# An antibody Fv against an OmpR/PhoB-type domain

The surface we are looking at is a run of helices and loops, rich in acidic side chains, on a bacterial OmpR/PhoB-type domain-containing protein. Our binder is an antibody Fv. The structures and the direction of every binding change come from computation, with no measurement to confirm them.

The target: MGFVGADATLPLELTGPHRGLRIDQAARRVFIGGHELIPPLSVAQYRLLELLLDHEGEVVSRDAIVEAVWPEEAAMGVSEQAIDALVRRLRERISAVDPDHRYIVTVRGHGFRLENR

The starting Fv: VH: QVQLVQSGAEVKETGESLNISCKVSGNSSRSGPISWVRQMPGNGLEWMGRIYLRTGHTNYRPSFQGHVTISADKSTSTAYLQWRSLKASDTAMYYCARLPRGIIIGSGGSSGSDIWGQGTMVTVSS VL: EIVMTQSPLTLPVTPGAPASISCRSSQSLGGQFSKSSLDWYLQKPGQSPQLLIYLVSNRASGVPDRFSGSGSGTDFTLKISRVEAEDVGVYYCMQSLRRPDFGQGTRLEIK

Predicted structure:
Amino acid sequence: MGFVGADATLPLELTGPHRGLRIDQAARRVFIGGHELIPPLSVAQYRLLELLLDHEGEVVSRDAIVEAVWPEEAAMGVSEQAIDALVRRLRERISAVDPDHRYIVTVRGHGFRLENR
Amino acid sequence: QVQLVQSGAEVKETGESLNISCKVSGNSSRSGPISWVRQMPGNGLEWMGRIYLRTGHTNYRPSFQGHVTISADKSTSTAYLQWRSLKASDTAMYYCARLPRGIIIGSGGSSGSDIWGQGTMVTVSS
Amino acid sequence: EIVMTQSPLTLPVTPGAPASISCRSSQSLGGQFSKSSLDWYLQKPGQSPQLLIYLVSNRASGVPDRFSGSGSGTDFTLKISRVEAEDVGVYYCMQSLRRPDFGQGTRLEIK
């Protein structure tokens, strides 16, 4: 389960400098609409989110995800199902905080795109 | 038209600091990562690292990690390559570039992009 | 880190003759789901590098059709069907699947 509790009673910022998905690279902390995502994402989920944010608005292929998320020695064995499951789990963490916006869009036949607020 | 404009040539002594720059002119609607590439005299191209201007995220080739610092100023769309203490072996041509991102499909037009800075020659003498 | 090995390192060519440059990677560049991220660059004397071929076989804008690329897995080739004087320079292959790696370069010379 992701972000909950006292922070859930505060409204998400939908405009301004704290809107949408943001990360603090130095601290590896993730925010959605000004609310910190707690507990932290898994290493795999964080790497996927960072990749998507680095390429915001662009389609990120499944091969790019494998190279960013899995160690080199495991990369050749990664199934499409493993990739799709990782994306689903990240979506679930995000939607638990902001269910009203689709941040990660599937682009059939090509990959995934981050559409930030 | 997007262009990468680098700071001018530098003649330095060992032990001095240096900060060279790469400005993205034209401010396209999206900025890809900016890479730094070293070319030592008479040698080939070496990728040093990159920075994503939007996020500040950096990646370094391990051999350059800790030897240089890559940074950016988002407000001026400028990337920097910085040394705290230059060595004679830092004598080289330094390019900034937007390299093809072949497995990032949404940048397909930019995959064929030929965007390199003009180079900054750095000469370090003792 | 992927080691990119080019051969030959120096390539003297008679004007009008074909030329071929080999690039071999220490591991497969083939994505499980897409084409290999293998590009070719030319650095003419005194100039910045310029992209010739991207994604193994696609010519960059303005590149003459005498340049072609092919290959898969670990073995890639750049071909020039008829070498011209303006083709002199150093050719590099580069992989961009992860952190980019350049080959050591092939110097094309007119003989």

Numbering is sequential along each chain. H: and L: mark the binder's heavy and light chains, and unprefixed residues belong to the target. Initially, CDR-H2 lies over the helix around Asp54, CDR-H3 follows the loop from Glu58 to Ser61, and the light chain meets Asp63, Glu67 and their neighbours. Each variant is compared with its parent, the best design so far.

## The Val59 loop and the Glu67 helix

We begin with H:p.Gly106Val/L:p.Gly31Leu, and predicted affinity increases sharply. Both glycines only grazed the target. In CDR-H3, H:Val106 packs against Val59, Ser61 and His110 and takes over the backbone hydrogen bond to Val59 from H:Ile105. In CDR-L1, L:Leu31 rests on Asp63. Filling empty space probably helps, though we cannot divide the credit. This variant becomes the parent.

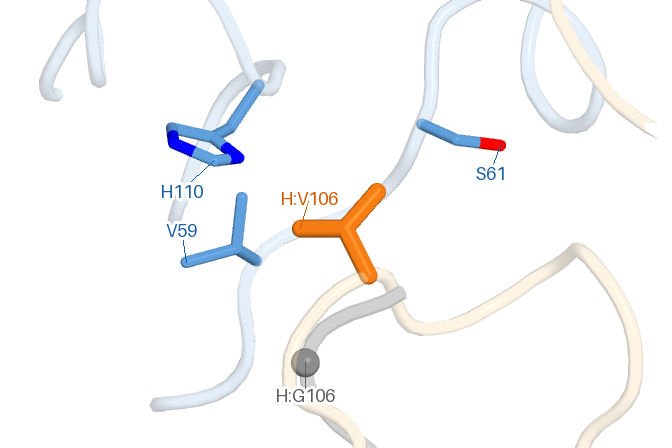
H:p.Gly106Val beside Val59, Ser61 and His110, with the old binder overlaid on the new pose; old side chains are gray, new ones orange and target residues blue. Only one of the repeated predictions is pictured each time, with dashes for its possible hydrogen bonds; the text goes by what most predictions agree on, which may be fewer bonds.

H:p.Arg54Tyr/L:p.Arg98Met ranks worse. H:Arg54 lay against Glu56, whereas the tyrosine finds no stable partner. In CDR-L3, methionine still touches Glu67, but loses the arginine's salt bridge there, its contact with Glu72 and its hydrogen bonds to the Glu67 and Trp70 backbone. Removing positive charge from an acidic surface is a plausible cost, and the parent stays.

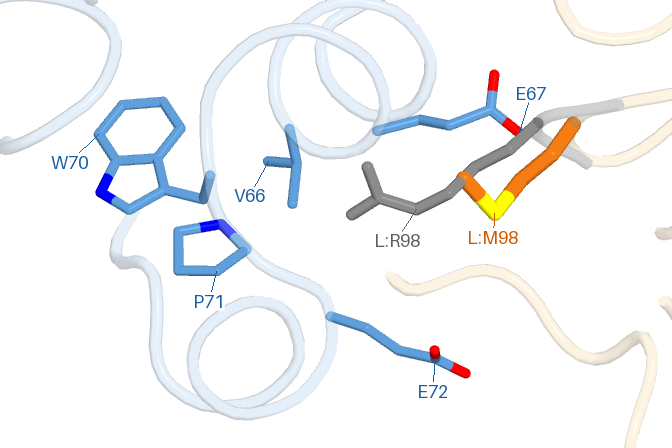
L:p.Arg98Met with Glu67, Trp70 and Glu72.

## Around Asp63 and Asp54

With H:p.Thr55Ile/L:p.Gln32Leu/L:p.Phe33Leu, the design is much less likely to bind, by the model. H:Ile55 keeps the contact with Leu53 but has no hydroxyl for Asp54. L:Leu32 cannot make glutamine's hydrogen bonds to the Ala75 and Val78 backbone. And where L:Phe33 spanned Arg62, Asp63, Glu80 and Ile83, leucine reaches only Asp63. Any of these losses could matter.

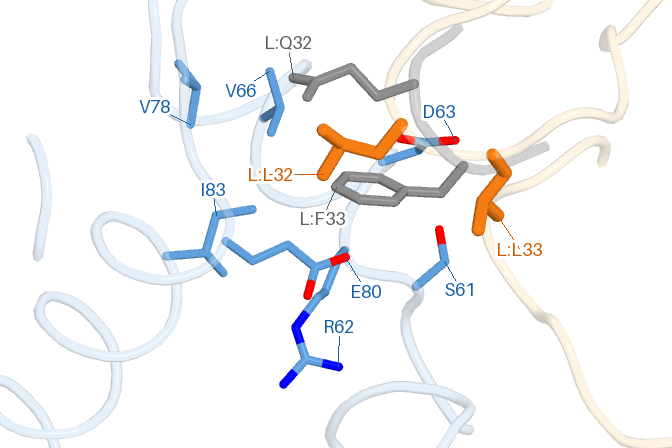
L:p.Gln32Leu/L:p.Phe33Leu near Arg62, Asp63, Val78, Glu80 and Ile83.

Taken alone, L:p.Phe33Asp is predicted to be severely damaging. The complex has no reliable pose, so we cannot read new contacts. Presumably, trading a broad ring for a small carboxylate both sacrifices packing and brings negative charge close to Asp63 and Glu80.

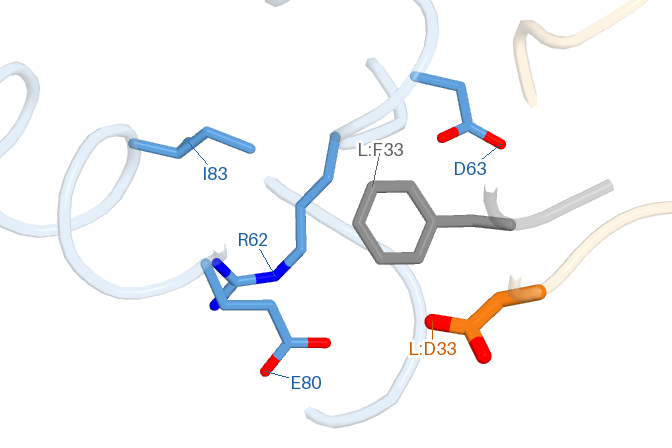
L:p.Phe33Asp with Arg62, Asp63, Glu80 and Ile83.

Next, H:p.His57Lys/H:p.Ile103Pro/L:p.Ser34Gly comes out far behind in the prediction. H:Lys57 forms salt bridges with Glu50 and Asp54, replacing histidine's hydrogen bond to Asp54. But H:Pro103 loses the contact with Ala64, L:Gly34 loses serine's side-chain bond to Asp63, and H:Val106 stops packing on Val59 and His110. Notice that new salt bridges do not guarantee a better design.

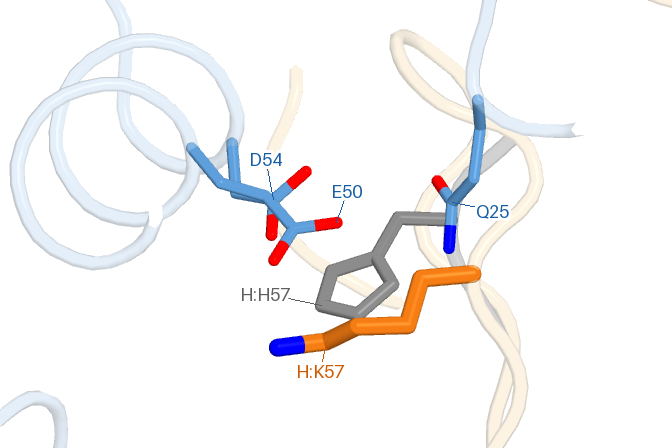
H:p.His57Lys with Gln25, Glu50 and Asp54.

L:p.Ser34Lys by itself lowers predicted affinity. The backbone bond to Asp63 survives, but the lysine merely lies against that aspartate, with no salt bridge to replace serine's hydrogen bond. The CDR-H3 contacts also rearrange. A short, well-placed hydroxyl seems to suit this spot better than a long positive side chain.

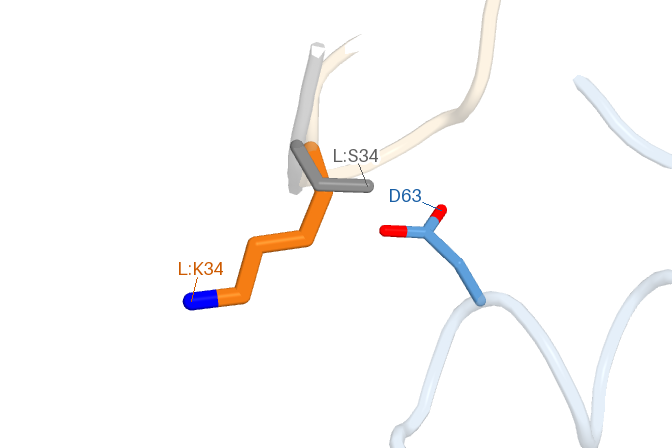
L:p.Ser34Lys beside Asp63.

Over in CDR-H2, H:p.Tyr52Ser ranks far worse. The tyrosine ring covered Asp54 and His55, while serine hardly reaches Asp54, and H:Ile104 loses its backbone bond to Ser61. Because this is a single substitution, we can infer that the ring matters, perhaps also as a support for CDR-H3.

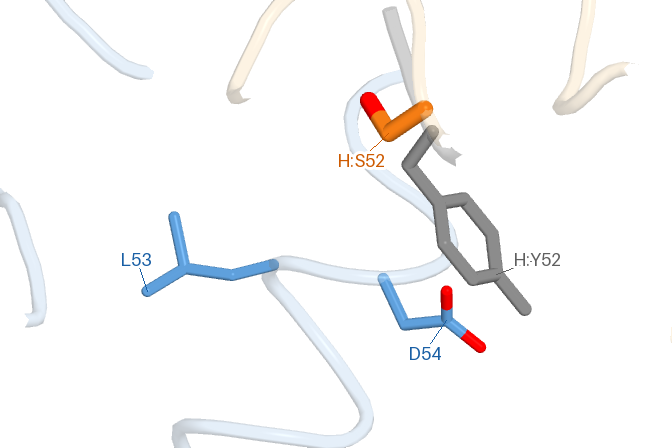
H:p.Tyr52Ser near Leu53 and Asp54, with the old binder overlaid on the new pose.

## The light-chain loops and CDR-H2

L:p.Leu97Arg is predicted to be advantageous. Leucine already packed against Glu67; arginine preserves that contact and adds a salt bridge. The charge pairing apparently outweighs the loss of hydrogen bonds from L:Gln27 to Glu72 and from L:Gln32 to Ala75. We carry this variant forward as the parent.

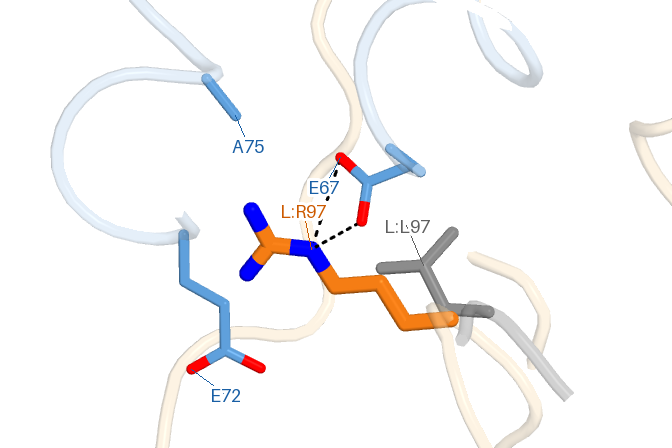
L:p.Leu97Arg with Glu67, Glu72 and Ala75.

H:p.Pro33Ser/L:p.Phe33Tyr leaves predicted affinity essentially unchanged. Neither residue at H:33 holds a lasting contact, although nearby H:Ser31 and H:Gly32 gain hydrogen bonds to Glu58 and Asp54. L:Tyr33 retains the phenylalanine's packing and adds a bond to the Val78 backbone. Either ring appears to fit, but the extra bonds bring no net gain, so we keep the parent.

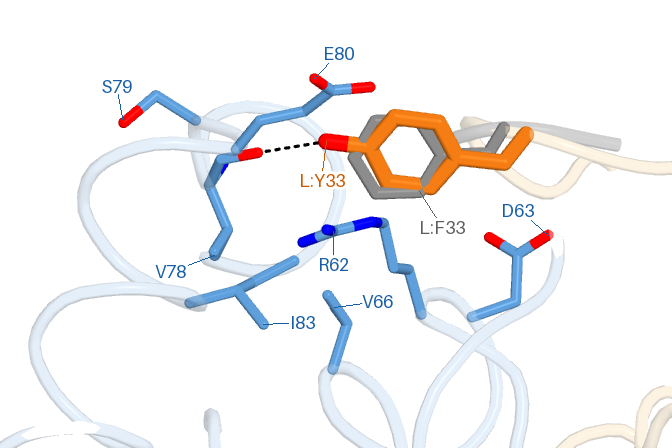
L:p.Phe33Tyr among Arg62, Asp63, Val78, Glu80 and Ile83.

For H:p.Thr55Phe/H:p.Ile105Thr, predicted affinity decreases steeply, and no dependable pose emerges. In the parent, H:Thr55 fits against Leu53 and hydrogen-bonds to Asp54, while H:Ile105 packs on Glu58. Phenylalanine adds bulk without a hydroxyl, and threonine offers less nonpolar surface at H:105. Either could be responsible.

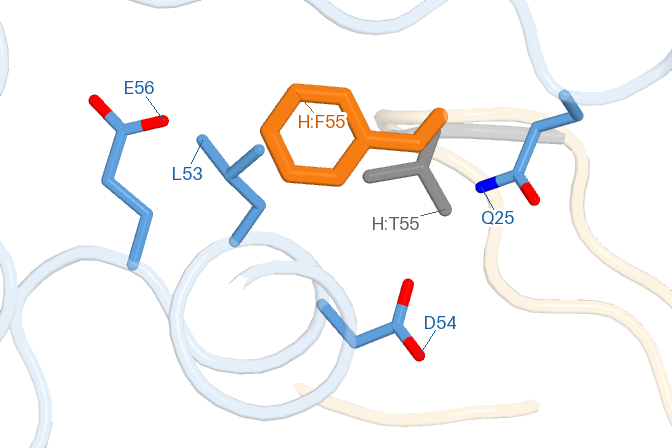
H:p.Thr55Phe near Leu53 and Asp54, with the variant overlaid on the parent's pose.

The variant H:p.Tyr52Lys/H:p.Thr55Ser/H:p.His57Tyr also falls far behind in the prediction. All of these positions engaged Asp54. Now H:Lys52 only brushes it, H:Ser55 only brushes Glu56, and H:Tyr57 settles against Ile23, Gln25 and Leu53, bonding to the Ile23 backbone. Even though serine keeps a hydroxyl, the loop lets go of Asp54, which probably explains the drop.

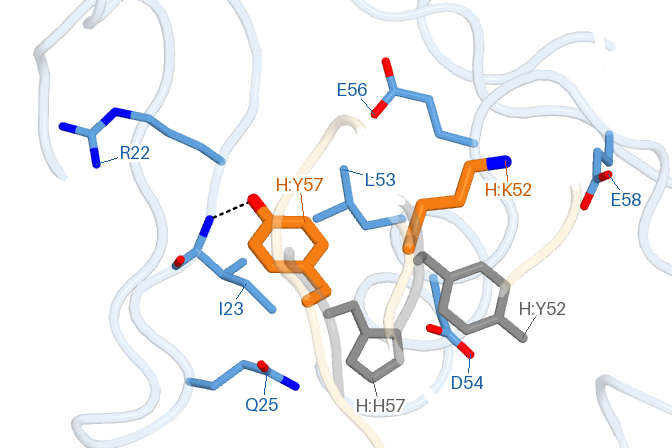
H:p.His57Tyr/H:p.Tyr52Lys near Ile23, Gln25, Leu53, Asp54 and Glu56, with the old binder overlaid on the new pose.

## CDR-H3 and its neighbours

By the model, H:p.Ile105Tyr/L:p.Gly31Leu's isolated counterpart is not what we test here; the variant is H:p.Ile105Tyr/L:p.Leu31Asp/L:p.Ser34Asn, and it is much less likely to bind. There is no trustworthy pose to inspect. L:Leu31 packed against Asp63 and Glu67, so aspartate there may be repelled. The larger side chains might also disturb the contact of H:Ile105 with Glu58 or the bond from L:Ser34 to Asp63.

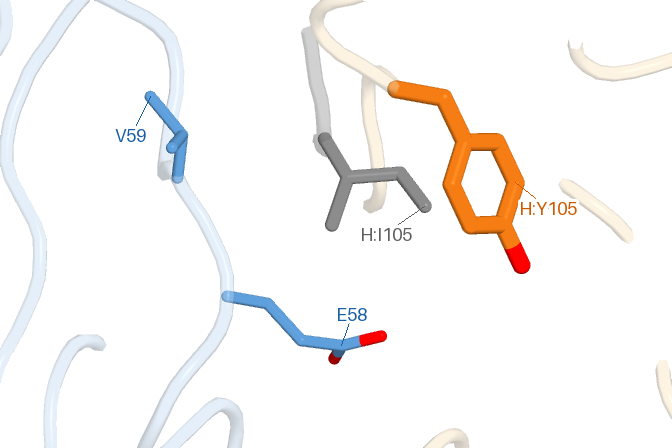
H:p.Ile105Tyr near Glu58 and Val59, with the variant overlaid on the parent's pose.

H:p.Ser107Thr/L:p.Gln32Leu/L:p.Arg97Asp is predicted to be highly damaging, again without a settled pose. H:Ser107 had no persistent contact to lose. Leucine removes the amide that bonded to the Val78 backbone, and aspartate reverses the charge facing Glu67. Repulsion is a reasonable suspect, but this combination does not isolate it.

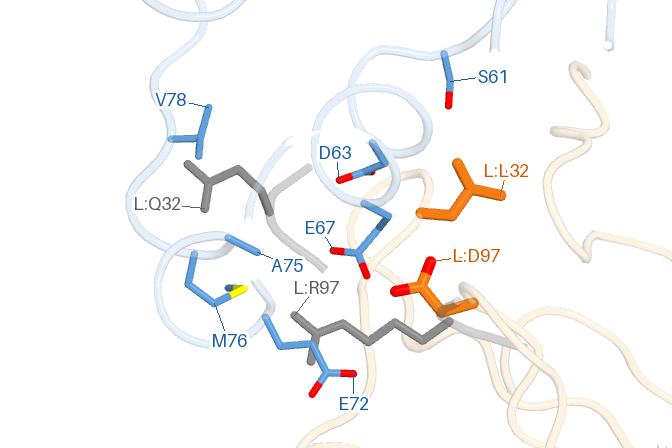
L:p.Gln32Leu/L:p.Arg97Asp near Asp63, Glu67, Met76 and Val78, with the variant overlaid on the parent's pose.

H:p.Ile104Val/L:p.Gly30Lys is predicted to be tolerated, ranking level with the parent. H:Val104 keeps Ala64 but gives up His55 and the backbone bond to Ser61, while H:Ser31 gains a bond to Glu58. L:Lys30, like the glycine, only skims Met76, so its charge finds no partner. Neither substitution is kept.

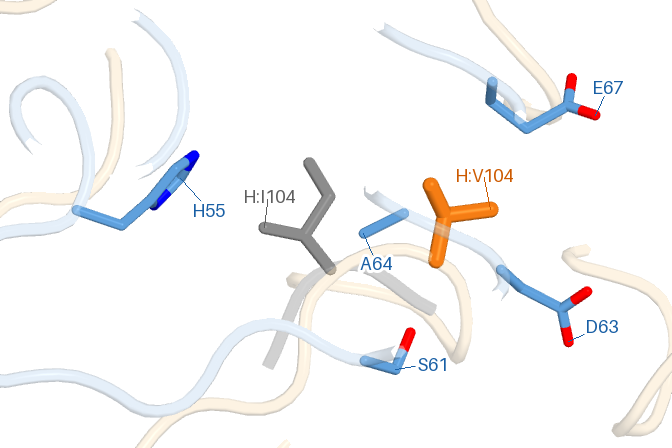
H:p.Ile104Val with His55, Ser61 and Ala64.

With H:p.Arg54Asn/H:p.Ile103Tyr/H:p.Val106Met, the design comes out ahead in the prediction. H:Asn54 trades a salt bridge with Glu56 for hydrogen bonds to Glu56 and the Leu53 backbone. H:Tyr103 keeps the backbone bond to Ser61 and extends its packing from Asp63 to Ala64 and Glu67. H:Met106 has the same partners as valine. Wider coverage and better-placed polar groups may both contribute, and this variant becomes the parent.

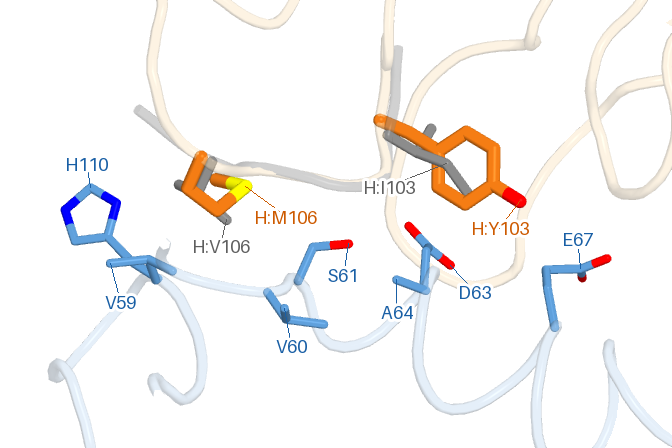
H:p.Val106Met/H:p.Ile103Tyr along Val59, Ser61, Asp63, Ala64, Glu67 and His110.

H:p.Arg101Lys/H:p.Tyr103Phe/L:p.Phe33Leu looks conservative, yet ranks far worse. H:Lys101 keeps the Glu58 salt bridge but loses the hydrogen bond to His55. H:Phe103 packs as tyrosine did, without the backbone bond to Ser61, and H:Met106 loses its bond to Val59. L:Leu33 again contacts only Asp63. Similar chemistry, it seems, need not preserve the fit.

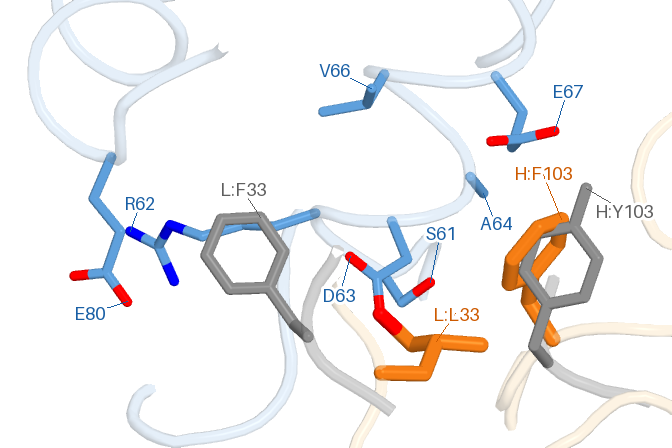
L:p.Phe33Leu/H:p.Tyr103Phe near Ser61, Arg62, Asp63, Ala64, Glu67 and Glu80.

Under H:p.Arg30Tyr/H:p.Arg101Thr/H:p.Tyr103Ile, predicted affinity decreases. H:Arg30 in CDR-H1 lay against Gly57 and Glu58, and H:Arg101 bonded to His55 and Glu58; neither replacement keeps a stable contact. H:Ile103 bonds to Ser61 but falls short of Glu67. Losing the positive charges around Glu58 probably contributes, and the parent stands.

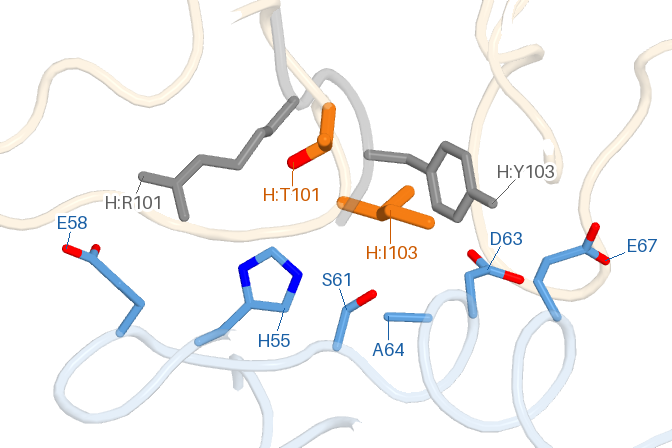
H:p.Tyr103Ile/H:p.Arg101Thr with His55, Glu58, Ser61, Asp63, Ala64 and Glu67.

## What this target wants

The best design overall carries H:p.Arg54Asn/H:p.Ile103Tyr/H:p.Gly106Met/L:p.Gly31Leu/L:p.Leu97Arg. It ranks far better than the start, and its interface is predicted with confidence.

The final Fv: VH: QVQLVQSGAEVKETGESLNISCKVSGNSSRSGPISWVRQMPGNGLEWMGRIYLNTGHTNYRPSFQGHVTISADKSTSTAYLQWRSLKASDTAMYYCARLPRGYIIMSGGSSGSDIWGQGTMVTVSS VL: EIVMTQSPLTLPVTPGAPASISCRSSQSLGLQFSKSSLDWYLQKPGQSPQLLIYLVSNRASGVPDRFSGSGSGTDFTLKISRVEAEDVGVYYCMQSRRRPDFGQGTRLEIK

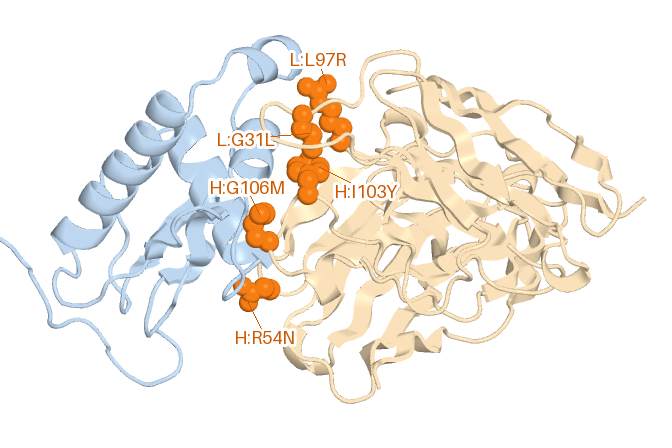
The whole final complex, with the target pale blue, the binder pale orange and side chains that differ from the start as orange spheres.

The predictions favor shape and charge working together. Single substitutions give the clearest guidance: a tyrosine ring at H:52 over Asp54, a ring at L:33 across Arg62, Asp63, Glu80 and Ile83, serine at L:34 bonding to Asp63, and arginine at L:97 paired with Glu67.

Combined substitutions suggest the rest, less firmly. The predictions favor valine or methionine at H:106 against Val59 and His110, leucine at L:31, and tyrosine at H:103, with CDR-H3 keeping its backbone bonds to Val59 and Ser61. They also favor arginines at H:101 and L:98 facing Glu58 and Glu67, and fitted polar groups: H:Asn54 beside Glu56, H:Thr55 and H:His57 on Asp54, and L:Gln32 reaching the Val78 backbone.

What they advise against is shrinking the rings at H:52 and L:33, stripping those hydrogen-bonding groups, or placing carboxylates near Asp63 and Glu67. Even on this acidic surface, added positive charge is favored only where it reaches a partner and preserves the surrounding fit.